A minibinder against adenylate kinase

We began with a 74-residue minibinder set against adenylate kinase from Desulfurobacteriaceae.

The target sequence: MKITITGTPGTGKTTVANILSKKLNLPLFNISELVKKEKLYIEFDSERNAFVVDPEKLREFFHNKKHFIAEGLVAHYIPSDILIILRVNPKKIPERLAERNYTEEKVRENEEAEKFAVIATEAIEKSKAKRILHIDTTKRKPEDVVNLILEGIGGKEVFEEVDWLE

The starting binder: MRKRKPFRIYIGDGTIKFNLSDESLEVIRKLIQRVVKKQSPEALKELVEFLSRRMVDPDGEEDVLEIAEEVLNE

Structure prediction before any mutation:
């Protein structure tokens, strides 16, 4: 079983992925760490202080893997059986990111990205997953999010309507 | 639209950056369409500015504006 978990920074991807990995006994990959460790990038852009991810290298790394959970901002570029898209009220993002030492500008950028559903829109448009789950985490504990995911894996339709514009 | 560069995704200090590619045009258009449907000039201006700041190509801002004009004329 191949599971990918995506969402804006602050949606709780890593926490949810860790719990799910233990419950399903699946190896867990943190994409941000993996890209750096395995050099799955084209280059480092010094002007933007960012790694330019190589989607081809990322897909290649997972090509022969049959069982995994991969979580991260770009996890939806990895082919999977189930794609999980996590959402959160953008107003919660500053508190969710407080420990990351991001600048106010970077926190605001992620808040805007979630407001406009940038990651979710890209994930839905780009994904070739057999099933897509879409979950609002705003008022849910990570364990409750994982329980809902497990229901979705079991065949329940889990695609919540989320619109932060207004 | 101009010939687009290969698709690139930037991961850094929690910042999301785009290059304009054939693959990203559909996403950008859909984002703009959703905001235009809300009939809020303020939200559209915010989105256009957000996307423009996220474009890595020098022509990216102009491309975002062209897509916005196309959507507004539909």
């Amino acid at each position: 079983m191949k599971i990918t978990i995506t969402g804006t920074p602050g949606t709780g991807k890593t926490t949810v992925a860790n719990i799910l990995s233990k419950k399903l006994n699946l190896p867990l990959f943190n994409i941000s760490e993996l890209v750096k460790k395995e050099k799955l990038y084209i280059e480092f852009d010094s002007e933007r202080n960012a790694f330019v991810v190589d989607p081809e290298k990322l897909r290649e790394f997972f090509h022969n893997k049959k069982h995994f959970i991969a979580e991260g901002l770009v996890a939806h570029y990895i082919p999977s059986d189930i794609l999980i898209i996590l959402r959160v009220n953008p107003k919660k993002i500053p508190e969710r990111l407080a420990e990351r030492n991001y600048t106010e500008e970077k926190v605001r950028e992620n808040e805007e990205a979630e407001k406009f559903a940038v990651i979710a829109t890209e994930a839905i448009e780009k994904s070739k997953a057999k099933r897509i789950l879409h979950i609002d985490t705003t008022k849910r504990k990570p364990e409750d999010v994982v329980n809902l995911i497990l229901e979705g894996i079991g065949g329940k339709e889990v695609f919540e309507e989320v619109d932060w514009l207004e | 639209m101009r010939k687009r560069k290969p698709f690139r995704i930037y991961i850094g200090d929690g910042t999301i950056k785009f290059n304009l590619s054939d693959e990203s045009l559909e996403v950008i258009r859909k984002l703009i369409q959703r905001v235009v449907k809300k009939q809020s000039p303020e939200a559209l201006k915010e989105l256009v500015e957000f996307l423009s700041r996220r474009m890595v190509d020098p022509d990216g801002e102009e491309d975002v504006l062209e897509i916005a004009e196309e959507v507004l004329n539909e």

The binder lay on the target in two ways. Its short strand paired with a target strand, Ile9 and Ile11 making backbone hydrogen bonds to the target's Val53 and Phe51. Two of its helices covered the target's helical surface around Phe116 and Val118, with salt bridges at the rim.

All the structures and effects on binding here were computed, and none was measured in a laboratory. Each candidate was built on the best design so far, the baseline, and replaced it only if predicted to be better.

Candidate 1. E23K reversed a charge in the binder's first helix, where Glu23 had made a backbone hydrogen bond to the target's Lys126. The variant was predicted to perform on par with the baseline. Lys23 only grazed Lys126, which suggested that the bond had mattered little.

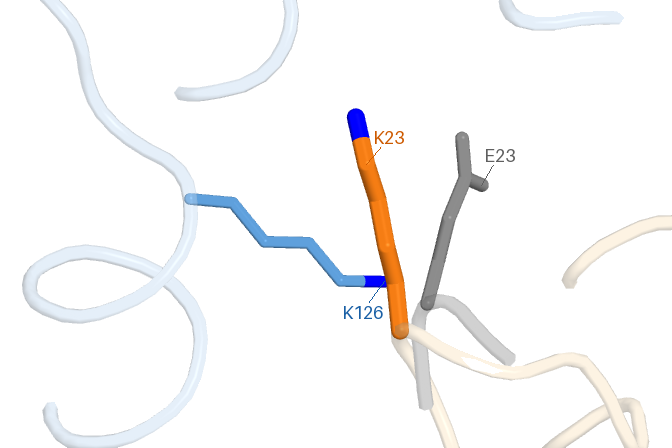
E23K beside target Lys126, with the old side chain in gray, the new one in orange and the target in blue. The close-ups each come from a single predicted structure, whose polar contacts are dashed; the description keeps to bonds found in a majority of the models.

Candidate 2. I16P changed a loop residue that had touched the target's Leu73 and Ile119, while K30L replaced a first-helix lysine salt-bridged to the target's Glu125. Our calculations indicated that the pair favored complex formation, and both mutations entered the baseline. Pro16 kept the contact with Leu73, and Leu30 rested against Glu125 without the bridge. Proline may have stiffened the loop in a useful shape, but this comparison could not divide the credit.

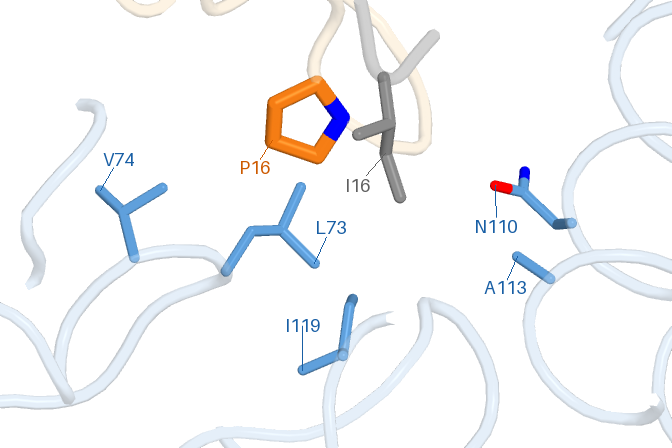
I16P among target Leu73, Val74, Asn110, Ala113 and Ile119.

Candidate 3. F50P fell in the binder's second helix, where Phe50 had lain across the target's Glu109, Glu112, Ala113 and Val118. Given this mutation, the model expected greatly diminished binding. Pro50 reached only Glu112 and Phe116 of the target. Proline lacks the backbone hydrogen that a helix relies on, so it probably disturbed the helix itself.

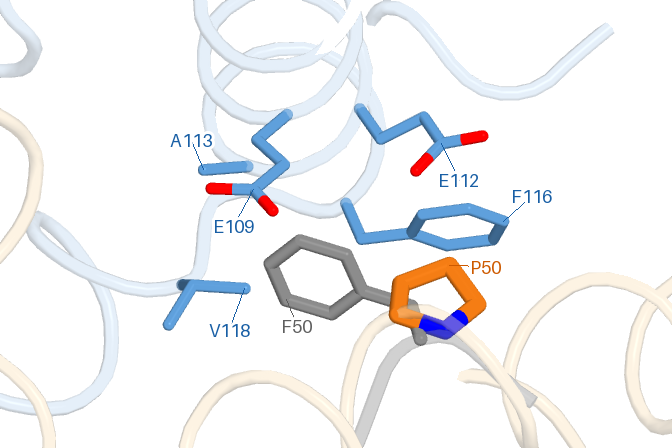
F50P with target Glu109, Glu112, Ala113, Phe116 and Val118.

Candidate 4. A43L enlarged a second-helix alanine that had just brushed the target's Phe116. Of the two designs, the better predicted binder was the variant, and it became the baseline. Leu43 made light contact with the target's Lys115, Phe116 and Leu165, and the binder's Arg34 also met Leu165. The longer nonpolar side chain likely filled spare room at the edge of this patch.

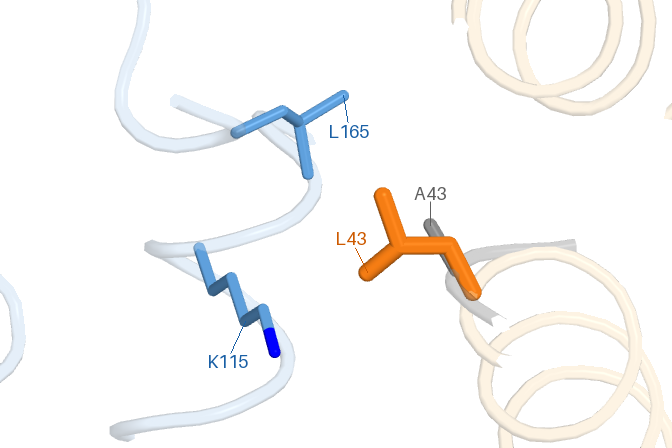
A43L near target Lys115 and Leu165.

Candidate 5. L30N put a small amide where the binder's Leu30 had leaned on the target's Thr121 and Glu125. Put simply, the binder was expected to stick about as before. Asn30 stayed against Thr121 and hydrogen-bonded to Glu125, so a polar contact apparently served as well as a nonpolar one. The baseline kept its leucine.

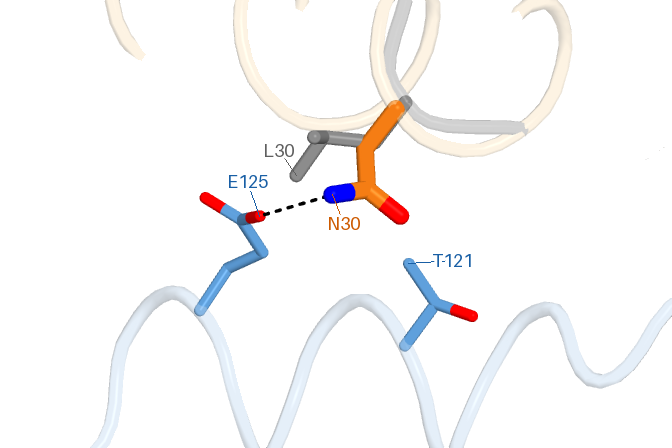
L30N beside target Thr121 and Glu125.

Candidate 6. V27R replaced a compact first-helix valine that had sat against the target's Glu122. In the prediction, the variant performed worse than the baseline. Arg27 still touched Glu122 and added a hydrogen bond to the target's Tyr77, so the contacts alone did not explain the loss. Perhaps confining a long, charged side chain cost more than the bond returned.

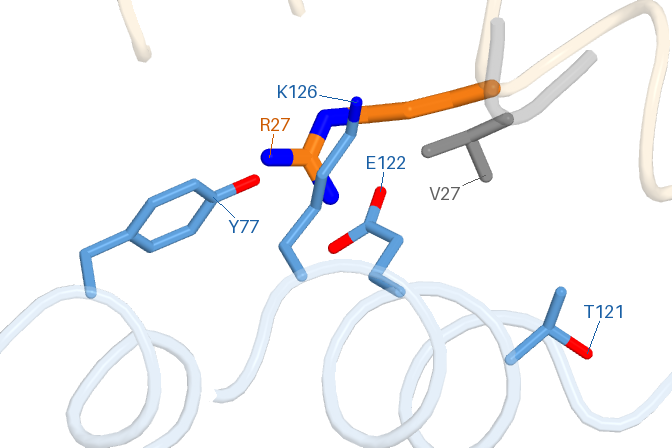
V27R among target Tyr77, Thr121, Glu122 and Lys126.

Candidate 7. P16Y and L31F brought in two aromatic rings. The binder's Pro16 had touched the target's Leu73, and its first-helix Leu31 had covered the target's Val118 and Thr121. Our calculations indicated that the pair disfavored complex formation. Tyr16 shifted to the target's Val74 and Ile119 and hydrogen-bonded to its Glu122, while Phe31 kept the leucine's partners. A looser loop or crowding under the helix could have been responsible.

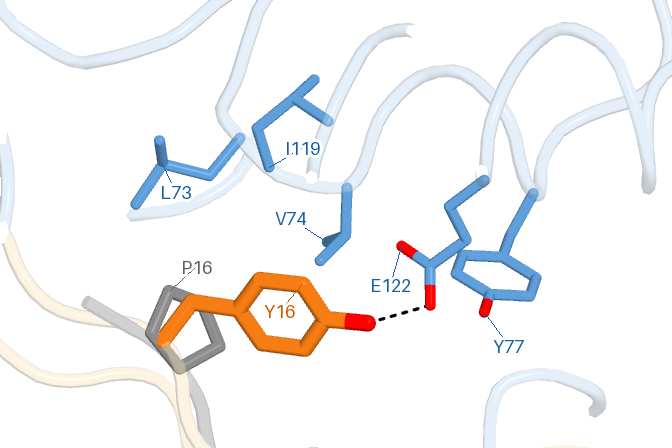
P16Y with target Leu73, Val74, Tyr77, Ile119 and Glu122.

Candidate 8. K38R altered a first-helix lysine that had formed salt bridges with the target's Asp163 and Glu166 and lain along its Leu165. With this mutation, the model expected essentially unaltered binding. Arg38 held on to Asp163 and Leu165, giving up Glu166 for a hydrogen bond to the Leu165 backbone. That looked like an even trade.

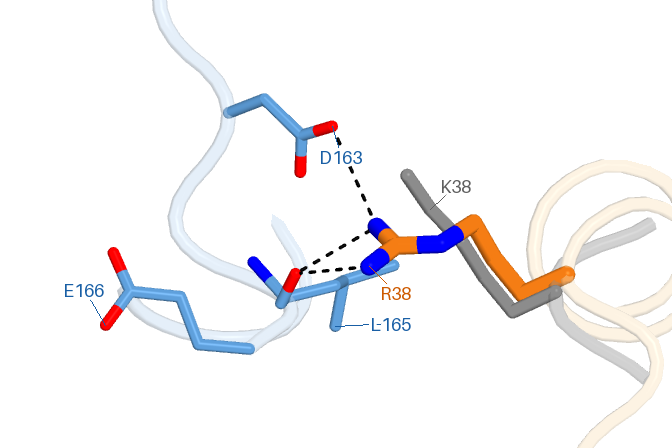
K38R near target Asp163, Leu165 and Glu166.

Candidate 9. F50N removed the second-helix ring that had rested on the target's Glu112, Ala113 and Val118. Between baseline and variant, neither was clearly the better predicted binder. Asn50 offered only a hydrogen bond to Glu112, although the binder gained some packing elsewhere. Since the ring proved dispensable, the earlier penalty for proline more likely came from the backbone.

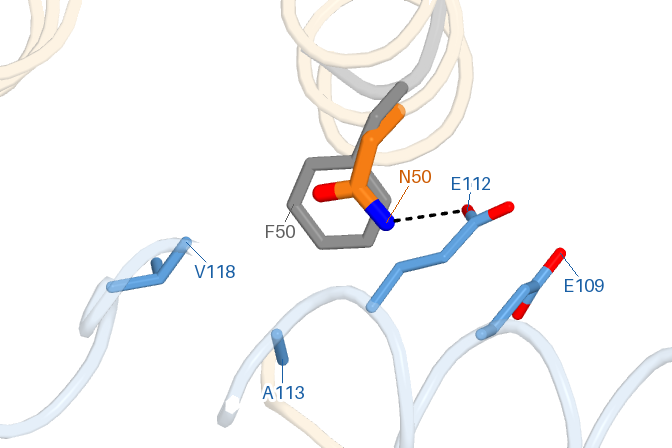
F50N with target Glu109, Glu112, Ala113 and Val118.

Candidate 10. R34Q shortened a first-helix arginine that had hydrogen-bonded to the target's Thr121 and Phe116 backbone and touched its Leu165. In short, the binder was predicted to hold on much as it had. Gln34 retained only the bond to Thr121, which suggested that the charge and the extra reach were optional.

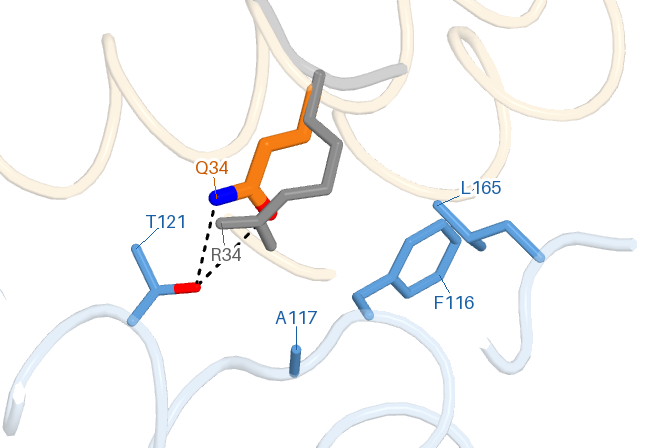
R34Q among target Phe116, Ala117, Thr121 and Leu165.

Candidate 11. T15P changed the loop residue just before the binder's Pro16, a threonine that had hydrogen-bonded to the target's Asn110. The variant was predicted to outperform the baseline, and took its place. Pro15 gave up that bond and nestled against the target's Glu109, Asn110 and Ala113, while Pro16 reached the target's Ile119. Consecutive prolines probably held the loop in a shape that fitted this surface.

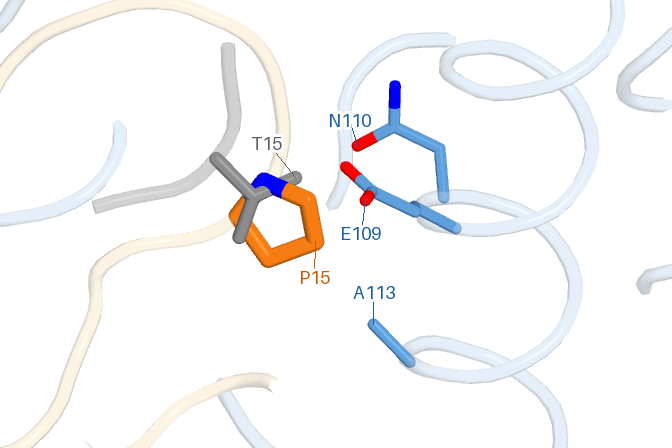
T15P beside target Glu109, Asn110 and Ala113.

Candidate 12. I11V trimmed a strand residue that had contacted the target's Ser32, Val53 and Val74 and paired with the backbone of its Phe51. Our calculations indicated that this was roughly neutral toward complex formation. Val11 lost Val74 but kept the rest. Both side chains are branched and suit a strand, which may explain the tolerance.

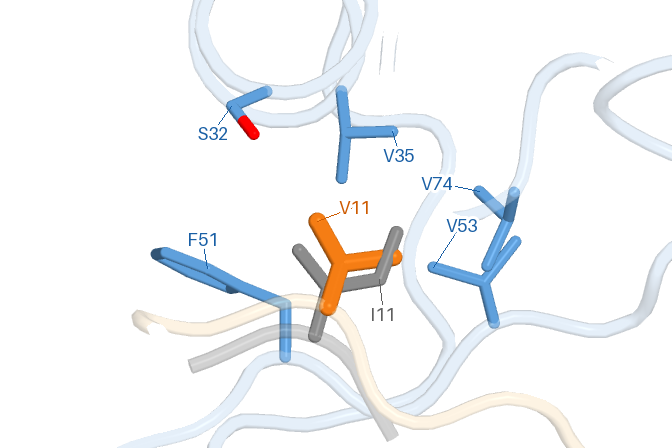
I11V among target Ser32, Val35, Phe51, Val53 and Val74.

Candidate 13. P16V replaced the loop proline that now lay against the target's Ile119. Given this mutation, the model expected diminished binding. Val16 touched the target's Leu73 instead, and the binder's Tyr10, Ile11 and Asp13 each lost some packing. Because it was tested alone, this change supported the idea that Pro16 helped to organize the loop and the neighboring strand.

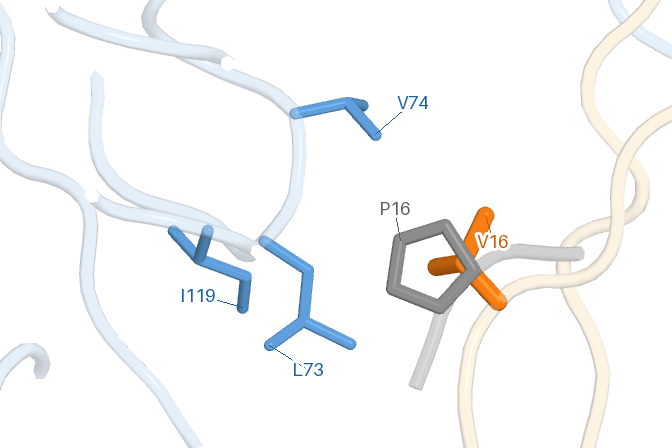
P16V with target Leu73, Val74 and Ile119.

Candidate 14. F7L and R34Y came together. The binder's Phe7, just ahead of the strand, had rested on the target's Pro55 and Tyr77, and its Arg34 had hydrogen-bonded to the target's Thr121. Of the two designs, the better predicted binder was the baseline. Leu7 kept the same partners, whereas Tyr34 left Thr121 for the target's Asp163 and Leu165. Losing the bond that glutamine had preserved may have hurt, but so may the smaller side chain at position 7.

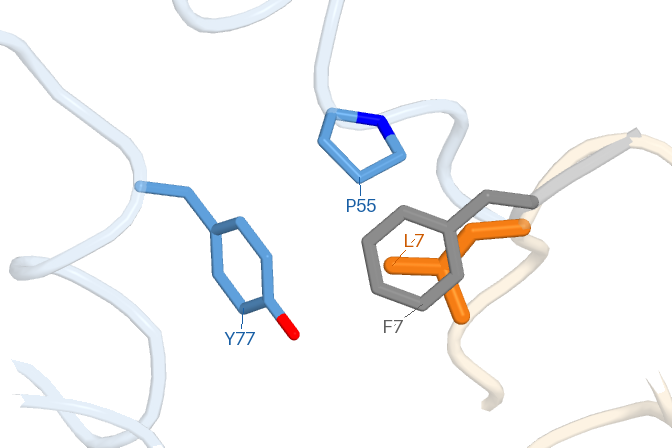
F7L beside target Pro55 and Tyr77.

Candidate 15. L47F enlarged a second-helix leucine that had pressed against the target's Phe116. Put simply, the binder was expected to stick far less tightly. Phe47 still met Phe116, but the binder's Tyr10, Ile11 and Pro16 lost contacts. Similar losses had accompanied milder outcomes, so they did not explain the size of this one. The rigid ring may have been too bulky for the space.

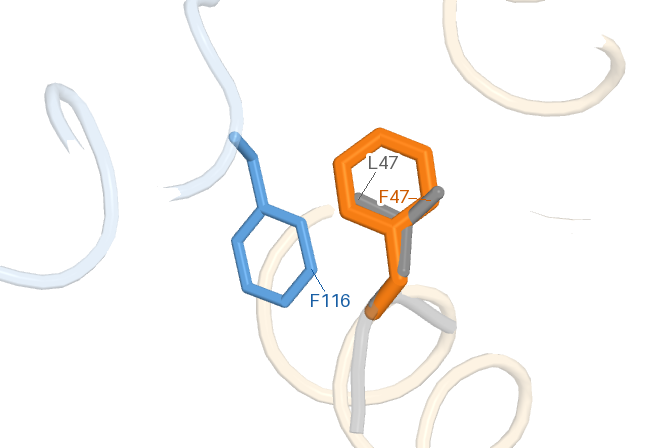
L47F next to target Phe116.

Candidate 16. L31Y placed a tyrosine where the binder's Leu31 had covered the target's Val118 and Thr121. As modelled, the variant performed far worse than the baseline. Tyr31 kept both partners and hydrogen-bonded to the target's Glu122, yet the binder's strand lost packing and its loop contacts shifted. A large ring probably kept the helix from seating well, a reading that also fitted the earlier pair containing L31F.

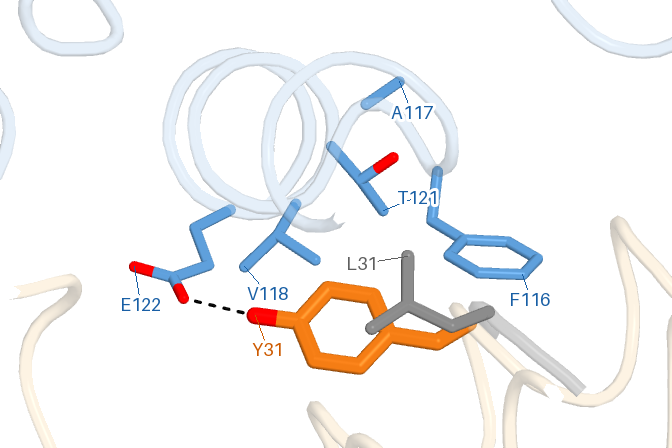
L31Y among target Phe116, Ala117, Val118, Thr121 and Glu122.

Candidate 17. E46Q neutralized a second-helix glutamate that had bridged to the target's Lys115, touched its Phe116 and sat near its like-charged Glu112. Our calculations indicated little effect on complex formation. Gln46 simply hydrogen-bonded to Lys115. Removing an attraction and a repulsion together may have left the balance where it was.

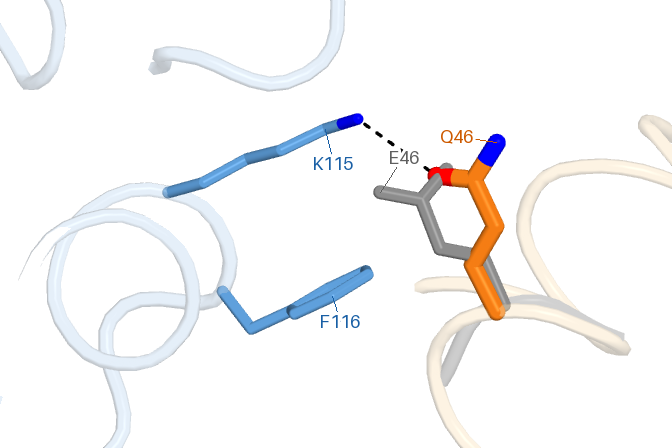
E46Q beside target Lys115 and Phe116.

Candidate 18. K38Y replaced the binder lysine that had paired with the target's Asp163 and lain along its Leu165. Here the model expected binding to stay about the same. Tyr38 hydrogen-bonded to Asp163 and still covered Leu165. As with arginine, a long side chain with a polar tip seemed sufficient, this time without a charge.

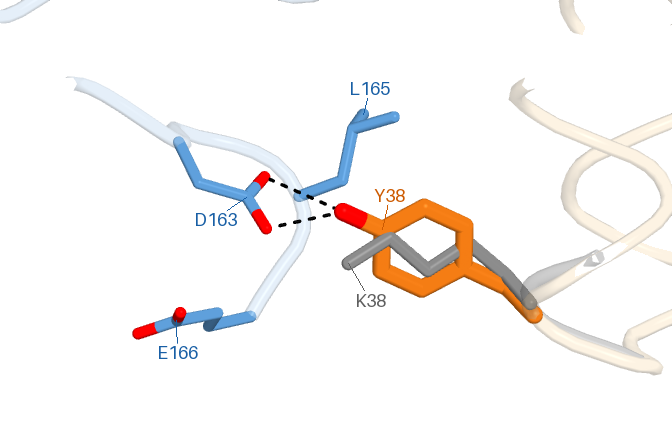
K38Y near target Asp163, Leu165 and Glu166.

Candidate 19. E26H changed a first-helix glutamate that had bridged to the target's Lys126 while lying close to its Glu125. Neither baseline nor variant emerged as the better predicted binder. His26 lost the bridge but rested against Glu125 and hydrogen-bonded to it, so gain and loss plausibly cancelled.

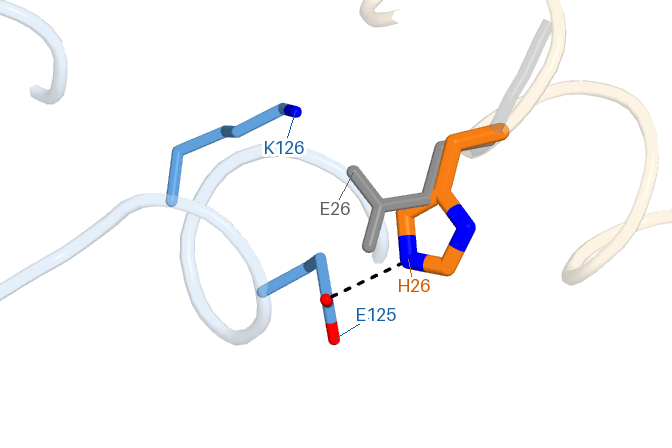
E26H beside target Glu125 and Lys126.

The best design overall was candidate 11, which carried T15P, I16P, K30L and A43L. It was predicted to bind far better than the start, and its interface was modelled with confidence.

Its sequence: MRKRKPFRIYIGDGPPKFNLSDESLEVIRLLIQRVVKKQSPELLKELVEFLSRRMVDPDGEEDVLEIAEEVLNE

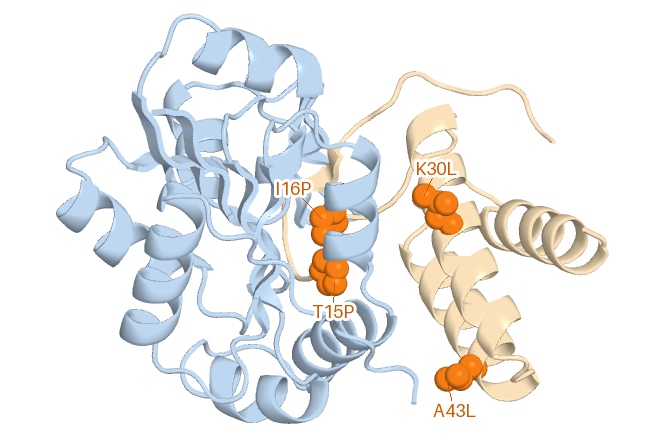
The final complex, with the target in pale blue, the binder in pale orange and the side chains changed from the start as orange spheres.

So what did this target want from a binder? The predictions favored a design whose strand, through Ile9 and Ile11, paired with the target's Val53 and Phe51, with valine also acceptable at position 11. They favored prolines at binder positions 15 and 16, against the target's surface from Glu109 to Ile119. On the binder's helices they favored aliphatic side chains: Val27 by the target's Glu122, Leu31 on its Val118 and Thr121, Leu43 by its Leu165, and Leu47 on its Phe116.

The predictions were more permissive at binder positions 26, 30, 34, 38, 46 and 50, each of which accepted a replacement that made a polar contact, though without gain. At position 34, the tolerated residues shared a hydrogen bond to the target's Thr121.

What the predictions disfavored was aromatic bulk at binder positions 31 and 47, arginine at 27, valine in place of Pro16, and proline within the helix at 50. An added hydrogen bond did not rescue Arg27 or Tyr31, so at those positions fit appeared to matter more.